# Mutating a nanobody against a bacterial P-II nitrogen regulator

The binder covers a mostly helical surface on its target, a bacterial P-II family nitrogen regulator. One helical stretch presents acidic side chains and a methionine. The other mixes charged and polar residues with several alanines.

Target sequence: MKKIEAVIKPFKIDDVKDALGEMGIDGMTITEVKGHGRQKGHTELYRGAEYVVDFVPKVKIEMVVSEERVEEAVQAICAAARTGKVGDGKIFISPVEQVIRIRTGERDQDAI

The binder is a nanobody (VHH) of 112 residues.

Starting design: EVQLVESGGGLVQAGGSLRLSCVASGITNDLGNMAWYRQPPGNERDWVATIAKKLELYADSVKGRFTVSRDNAKNTLYLQMNSLEPEDTATYYCWDKKNRIWGQGTLVTVSS

Modelled complex:
């Protein structure tokens, strides 16, 4: 099992959610975040001095999928989130040892 | 009961094309969420393509060369494979996500 964390532009969250839902991925968590990377902040003036605003609003969407669905999920997220501009974001993939559904106690494949 | 039967595999030279078919029988209410997988000799089964109601997704290794489609009147899922490479040699399976069933597979061999 793998955890997928996608950090994407906020206005793309509905498109990503819809694409994942169409392929049968409905269990996901959303976190509002701020990112700093190649999409640098913008410059503002304050009392004659220039300031760089370093962090840009992003959304992190995360889910757990079985190994065989990882590439499919990644392709769906990329297709839905891509604009072709800097700041489109990144996807992080990490192993998950166990998943437990709190309501039923179902584990691993049965919990996702 | 639902059954999936793949056909159209065979031997083809590199650069050639094949069209695979997957005929669904039994309860035929969901050709709109199915996938193609392949298993190269001695390797694990890999995702190839997904067709759903509003999306078509492809693995990077087949993007631009393979096209998934369906004919609901014939209850048939297709995989058009163009510009075949020896690395495409595998047994190809269709997968019905709703009923969680595999077809028997059809062997594709691409010679150099």
């Amino acid at each position: 099992m793998k955890k997928i964390e996608a950090v994407i532009k906020p206005f793309k969250i509905d498109d990503v959610k819809d694409a994942l839902g169409e392929m049968g991925i409905d269990g996901m968590t959303i976190t509002e975040v701020k990112g700093h990377g190649r999409q640098k902040g913008h410059t503002e003036l304050y009392r004659g001095a220039e300031y760089v605003v370093d962090f840009v609003p992003k959304v992190k969407i995360e889910m757990v999928v079985s190994e065989e669905r990882v590439e499919e999920a990644v392709q769906a997220i990329c297709a839905a989130a891509r604009t072709g501009k800097v700041g489109d974001g990144k996807i992080f993939i990490s192993p998950v040892e166990q998943v437990i559904r709190i309501r039923t106690g179902e584990r691993d494949q049965d919990a996702i | 009961e639902v059954q999936l039967v793949e056909s159209g595999g065979g031997l083809v030279q590199a650069g050639g094309s094949l069209r695979l078919s997957c005929v669904a029988s039994g309860i035929t209410n969901d050709l709109g969420n199915m996938a193609w997988y392949r298993q190269p000799p001695g390797n694990e089964r890999d995702w190839v393509a997904t067709i759903a109601k509003k999306l078509e997704l492809y693995a990077d290794s087949v993007k631009g060369r393979f096209t998934v489609s369906r004919d609901n009147a014939k209850n048939t899922l297709y995989l058009q494979m163009n510009s075949l490479e020896p690395e495409d040699t595998a047994t190809y399976y269709c997968w019905d996500k709703k009923n969680r069933i595999w077809g028997q597979g059809t062997l594709v061999t691409v010679s150099s």

Numbering is sequential along each chain and follows no antibody scheme. All structures and changes in binding described here come from computation, not measurement.

At the start, the binder's CDR2 loop gathers A52, K54 and L55 around target E22, while T50 hydrogen-bonds to target E72 and L57 rests against target Q75 and A76. Framework residues W47, D60 and K63 also reach target Q75, and K97 in CDR3 lies beside target G24 and R69. Each candidate is built from the working design, the best so far, and compared with it.

## 1. Candidate Y58->F

Y58->F is likely a wash. This CDR2 residue only grazes target Q75 with either ring, so the tyrosine hydroxyl seems to contribute little. Binder K97 loses its packing against target R69 at no evident cost. The starting sequence remains the working design.

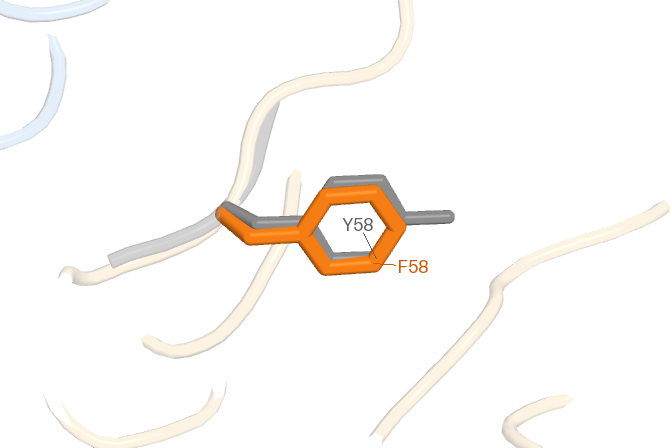
Y58->F, with the old side chain gray and the new one orange; target residues, blue in close-ups, are too distant to appear here. Each close-up shows one of several predicted models, with close polar atoms joined by dashes; some don't hold up in repeat predictions, and the text doesn't count them.

## 2. Candidate N33->A and A52->T

Within the binder, N33->A and A52->T together increase predicted affinity for the target. In CDR2, T52 keeps alanine's contact with target E22 and adds a hydrogen bond, a natural role for a hydroxyl beside an acidic residue. In CDR1, N33 brushes target E22 and M23, whereas A33 brushes only E22.

Binder L55 trades target A19 for A79, and binder K54 lets go of E22. Binder K97 gains contact with target M23 and a salt bridge to E72. Neither mutation can be credited alone, and both enter the working design.

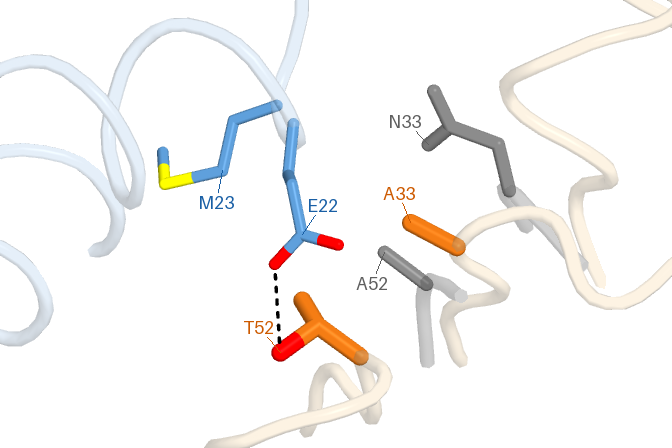
N33->A and A52->T with target E22 and M23.

## 3. Candidate L57->Y

With L57->Y, the binder is predicted to outperform the working design. The CDR2 tyrosine retains leucine's contacts with target Q75 and A76 and extends to A79. Alanines leave a shallow, nonpolar face on a helix, which a broad ring probably covers better.

Binder Y37 gains a hydrogen bond to target E72 and binder L55 reaches A80, although T52 loses its hydrogen bond to E22. Binder K97 also no longer sits near the positive charge of target R69. Y57 is carried forward.

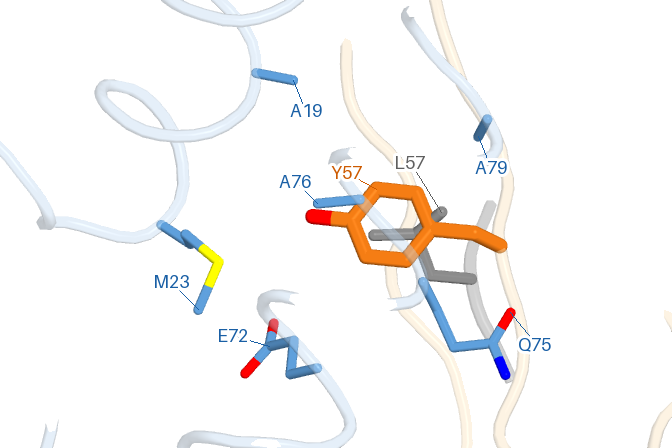
L57->Y with target A19, M23, E72, Q75, A76 and A79.

## 4. Candidate K97->Y

According to the structural model, K97->Y increases binding to the target. The CDR3 lysine touches target M23 and forms a salt bridge with E72. Tyrosine gives up the charge pair and lies against both residues, plausibly benefiting from the way aromatic rings pair with methionine.

The binder also shifts. Its A33 makes a backbone-to-backbone hydrogen bond with target E22, and its K53 meets the same residue through packing and a backbone hydrogen bond. In exchange, framework Y37 loses its bond to target E72, and W47 leaves E71 and E72. Y97 joins the working design.

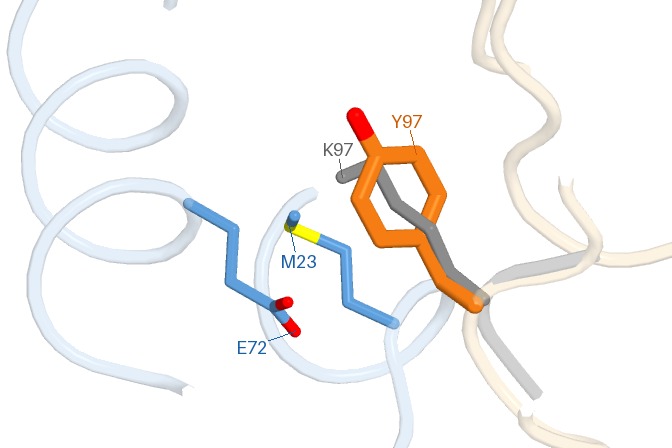
K97->Y with target M23 and E72, the old binder superimposed on the new pose.

## 5. Candidate K98->W

If K98->W is engineered into this binder, the target is expected to find it a far looser partner. K98 in CDR3 lies along target E22, M23 and G24, where the helix gives way to a loop. Tryptophan finds no lasting contact, perhaps because this spot suits a slender, flexible, positive side chain.

The pose shifts, with binder A33 and K53 losing their hydrogen bonds to target E22. The earlier framework contacts return: Y37 to target E72, and W47 to E71 and E72. K98 stays.

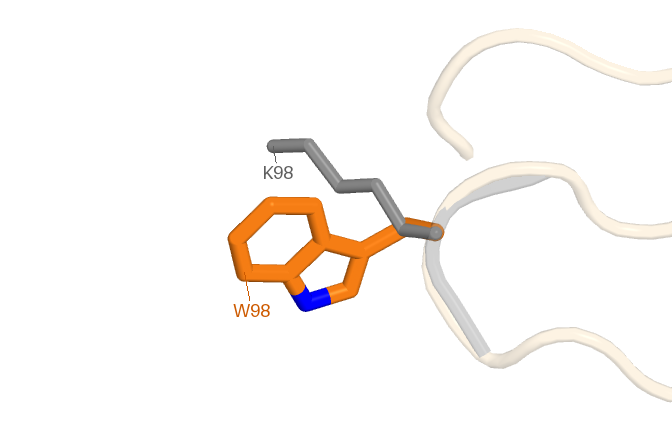
K98->W, the old binder superimposed on the new pose, with no target residue near enough to draw.

## 6. Candidate G32->F

G32->F is likely a setback. Glycine in CDR1 hardly reaches target E22, and phenylalanine does make fuller contact with it. However, the binder moves back onto its Y37 and W47 contacts, and E22 loses its backbone bond to binder A33, its salt bridge to framework R70 and its contact with K98. The ring appears to displace more than it adds, and the mutation is dropped.

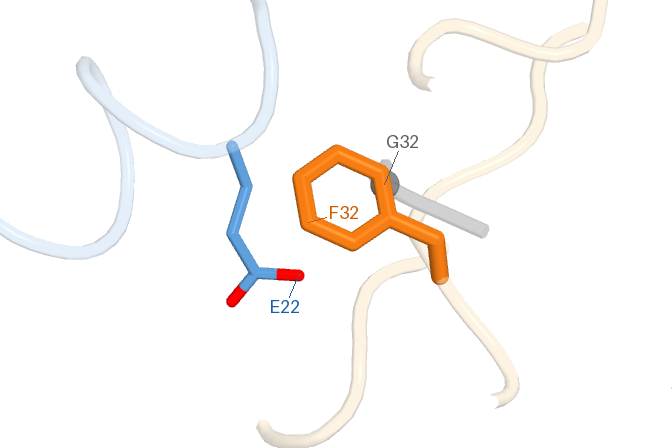
G32->F with target E22.

## 7. Candidate K53->R

Within the binder, the K53->R change does not appreciably alter predicted affinity. Either CDR2 residue rests against target E22 and shares a backbone hydrogen bond with it. Both side chains are long and positive, which probably makes them interchangeable here. The working design keeps K53.

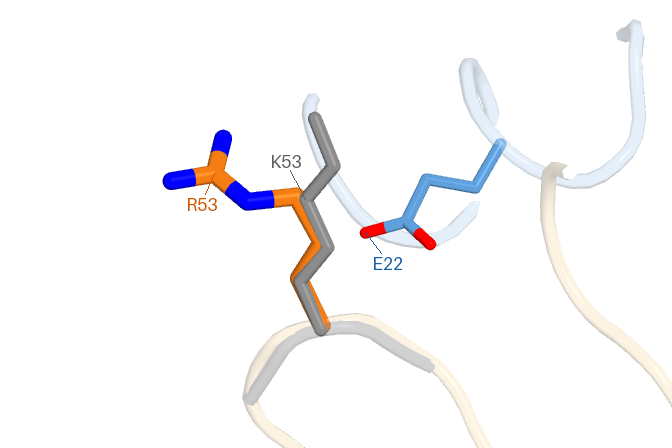
K53->R with target E22.

## 8. Candidate Y57->N and R100->M

Assessed with Y57->N and R100->M, the binder is predicted to fall far short of the working design. Before the change, Y57 covers target Q75, A76 and A79. R100 in CDR3 forms a salt bridge with target E72 and touches R69 despite their like charges.

The candidate cannot be placed reliably on the target, so its new contacts are unknown. Losing the ring, the salt bridge or both could be responsible. Neither mutation is kept.

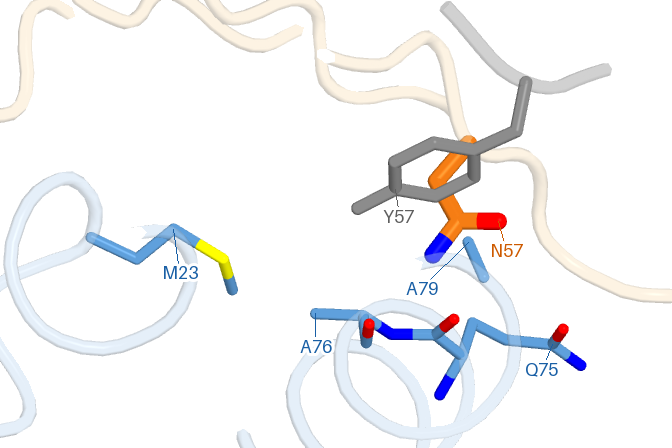
Y57->N with target M23, Q75, A76 and A79.

## 9. Candidate K98->F

According to the structural model, K98->F decreases binding to the target. Like tryptophan, phenylalanine fails to hold lysine's place against target E22, M23 and G24. Binder A33 and K53 again lose their bonds to E22 as the Y37 and W47 contacts return. A smaller ring is apparently still a poor substitute for a flexible, charged chain, so K98 remains.

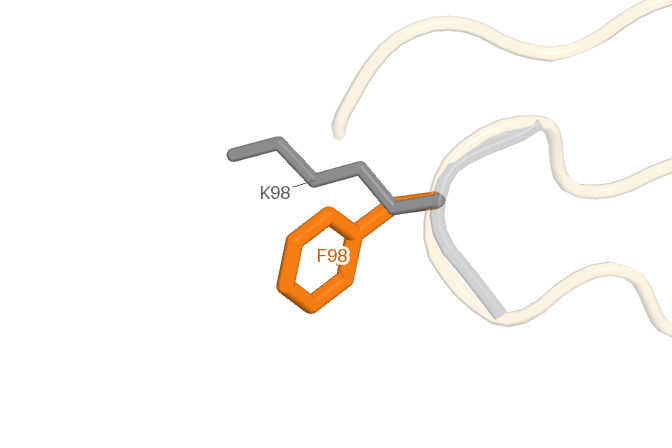
K98->F, the old binder superimposed on the new pose, with no target residue within drawing range.

## 10. Candidate L55->M

If L55->M is built into this binder, the target is predicted to find it an essentially unchanged partner. Both CDR2 side chains sit against target A79 and A80. These alanines seem to accept a medium-sized hydrophobic neighbor, whether branched or straight. L55 is retained.

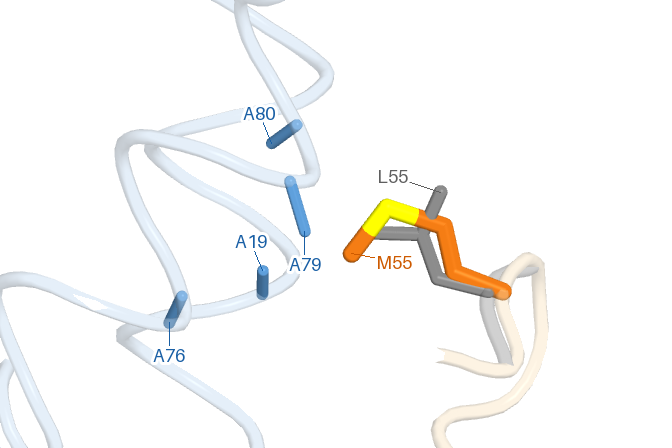
L55->M with target A19, A76, A79 and A80.

## 11. Candidate K53->G and K54->T

The pairing of K53->G and K54->T is likely a step backward. In the working design, K53 holds target E22 while K54 forms salt bridges with target D15 and D18. Neither replacement keeps a stable contact. The binder shifts toward its framework contacts, and E22 also loses interactions with binder A33, R70 and K98.

Stripping positive side chains from a loop that faces an acidic helix is a plausible cause, but the two effects are not separated. Both lysines stay.

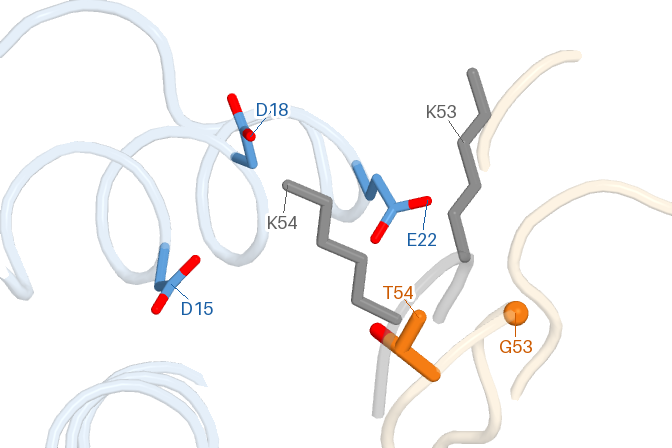
K53->G and K54->T with target D15, D18 and E22.

## 12. Candidate K54->H

Within the binder, the K54->H change leaves computed affinity about the same. The salt bridges to target D15 and D18 disappear, and histidine puts nothing persistent in their place. They may be worth little, as is common for charge pairs exposed to water. This points toward K53->G as the costlier half of candidate 11, though threonine at 54 is not tested alone. The working design is unchanged.

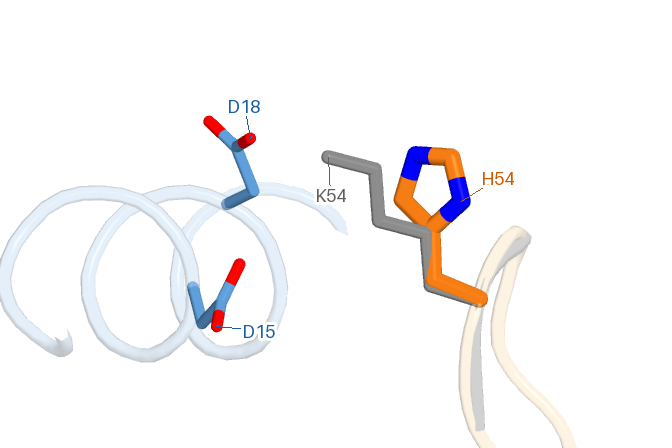
K54->H with target D15 and D18.

## 13. Candidate G32->Y and K98->I

With G32->Y and K98->I, the modelled binder underperforms the working design. Tyrosine only skims target E22, as glycine does, and isoleucine loses lysine's hold on E22, M23 and G24. Binder A33 and K53 give up their bonds to E22 as the framework contacts return. Both positions have already fared poorly with other single mutations, so either could contribute. The pair is discarded.

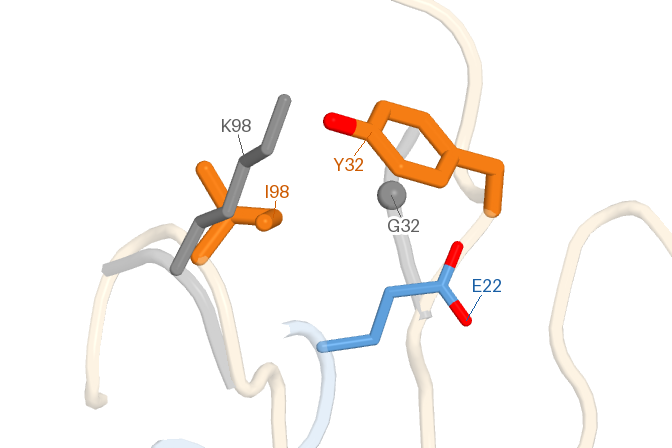
K98->I and G32->Y with target E22, the old binder superimposed on the new pose.

## 14. Candidate T52->H

According to the structural model, T52->H weakens binding to the target. In the current pose, T52 has only a glancing contact with target E22. Histidine presses against target D18 and E22 and hydrogen-bonds to D18.

These gains come with a shift. Binder A33 exchanges its backbone-to-backbone bond with E22 for a different hydrogen bond and no longer nestles against it, while K53 loses its own bond to E22. The larger ring may prop the loops out of position. T52 stays.

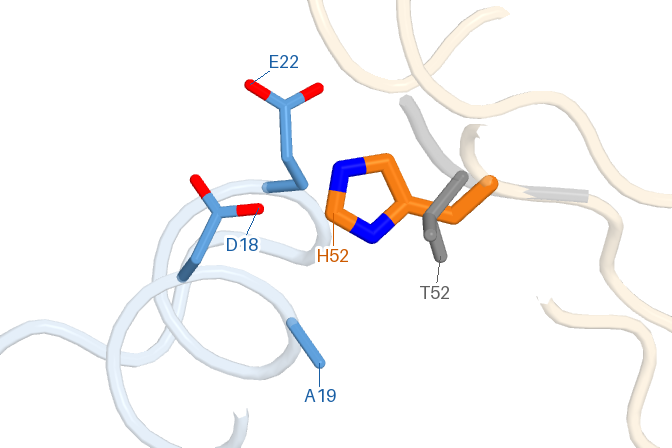
T52->H with target D18, A19 and E22.

## 15. Candidate A33->V and Y97->F

If A33->V and Y97->F are engineered into this binder, the target is expected to find it a much looser partner. A33 normally sits backbone to backbone with target E22, and Y97 lies against M23 and E72. No trustworthy pose emerges for the candidate, so contacts cannot settle the cause. Branched valine might crowd E22, or the tyrosine hydroxyl might matter. Neither mutation is adopted.

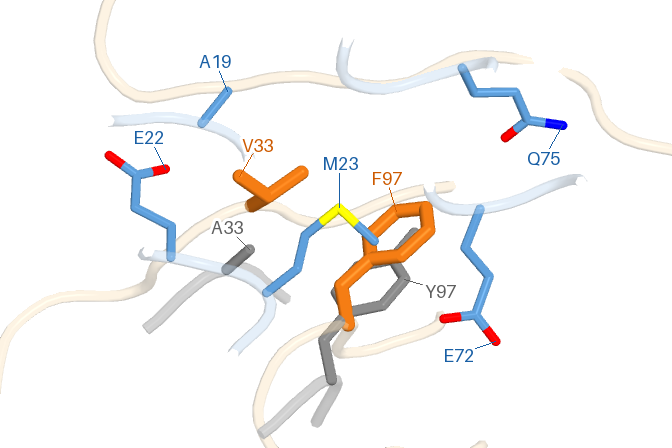
Y97->F and A33->V with target A19, E22, M23, E72 and Q75.

## 16. Candidate Y57->K

Y57->K is likely a major setback. Where tyrosine spans target Q75, A76 and A79, lysine only grazes Q75. Binder W47 also loses target Q75, and binder L55 loses A80. A narrow, charged chain seems poorly matched to this uncharged patch, consistent with tyrosine's earlier advantage over leucine. Y57 remains.

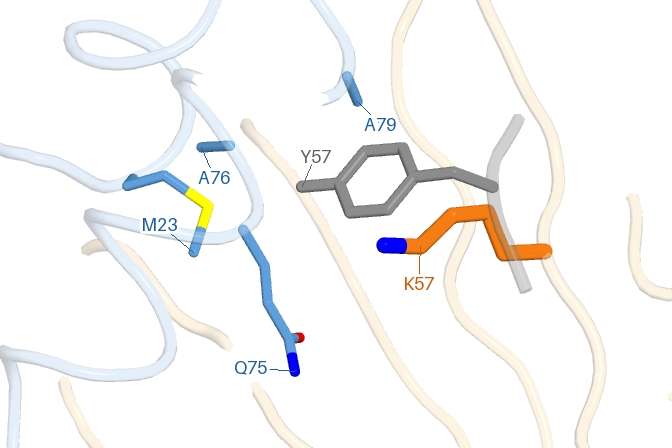
Y57->K with target M23, Q75, A76 and A79.

## 17. Candidate Y97->I

Within the binder, the Y97->I change sharply decreases predicted affinity. Isoleucine replaces the ring's packing against target M23 and E72 with faint contact at E22 and M23. The pose moves, binder A33 and K53 lose their bonds to E22, and W47 returns to target E71 and E72. Hydrophobicity alone seems insufficient, since isoleucine lacks the reach of either tyrosine or lysine. Y97 is retained.

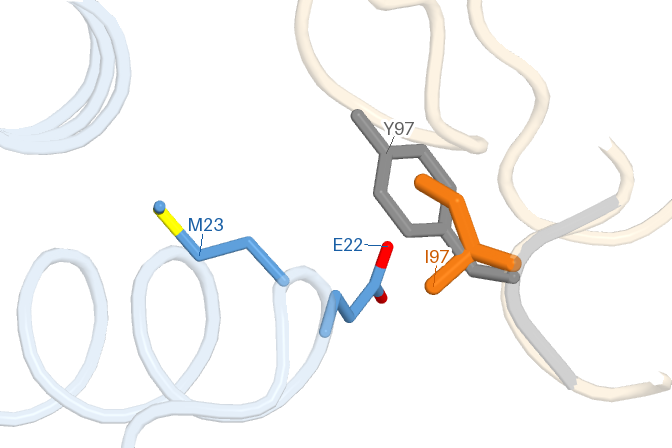
Y97->I with target E22 and M23, the old binder superimposed on the new pose.

## 18. Candidate G32->R and T52->E

Assessed with G32->R and T52->E, the binder is predicted to perform far below the working design. Both original residues lightly touch target E22, and the candidate has no dependable pose from which to read new contacts. Glutamate could be repelled by the acidic helix, and arginine could be too bulky at 32, but neither effect is isolated. Both mutations are dropped.

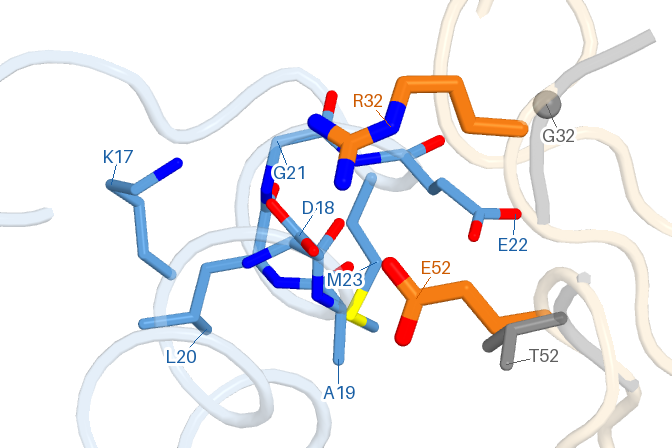
T52->E and G32->R, superimposed on the earlier design's pose, with target K17, D18, A19, L20, G21, E22 and M23.

## The final design and what the target favors

The best design is candidate 4, which carries N33->A, A52->T, L57->Y and K97->Y. It is predicted to bind far better than the start, and its interface is modelled with confidence.

Final sequence: EVQLVESGGGLVQAGGSLRLSCVASGITNDLGAMAWYRQPPGNERDWVATITKKLEYYADSVKGRFTVSRDNAKNTLYLQMNSLEPEDTATYYCWDYKNRIWGQGTLVTVSS

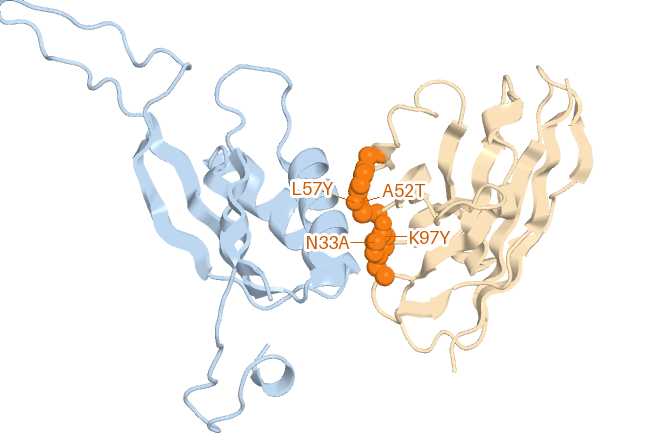
The whole final complex, with the target pale blue, the binder pale orange and side chains that differ from the start as orange spheres.

The predictions favor tyrosine at binder 57, covering target Q75, A76 and A79, and at binder 97, against target M23 and E72. They accept leucine or methionine at binder 55 over target A79 and A80. Binder R100 supplies a salt bridge to target E72, although its individual worth is untested.

They also favor a close fit around target E22. This involves the backbone of binder A33, lysine or arginine at 53, framework R70, and lysine at 98 along the end of the target helix. The salt bridges from binder K54 appear dispensable.

The predictions argue against bulky residues at binder 32 and 52, aromatic rings at 98, lysine at 57 and isoleucine at 97. Many of the poorer candidates gain framework contacts at target E71 and E72 while losing backbone hydrogen bonds to E22. On this surface, the favored binder covers the nonpolar patches with its tyrosines while keeping those hydrogen bonds intact.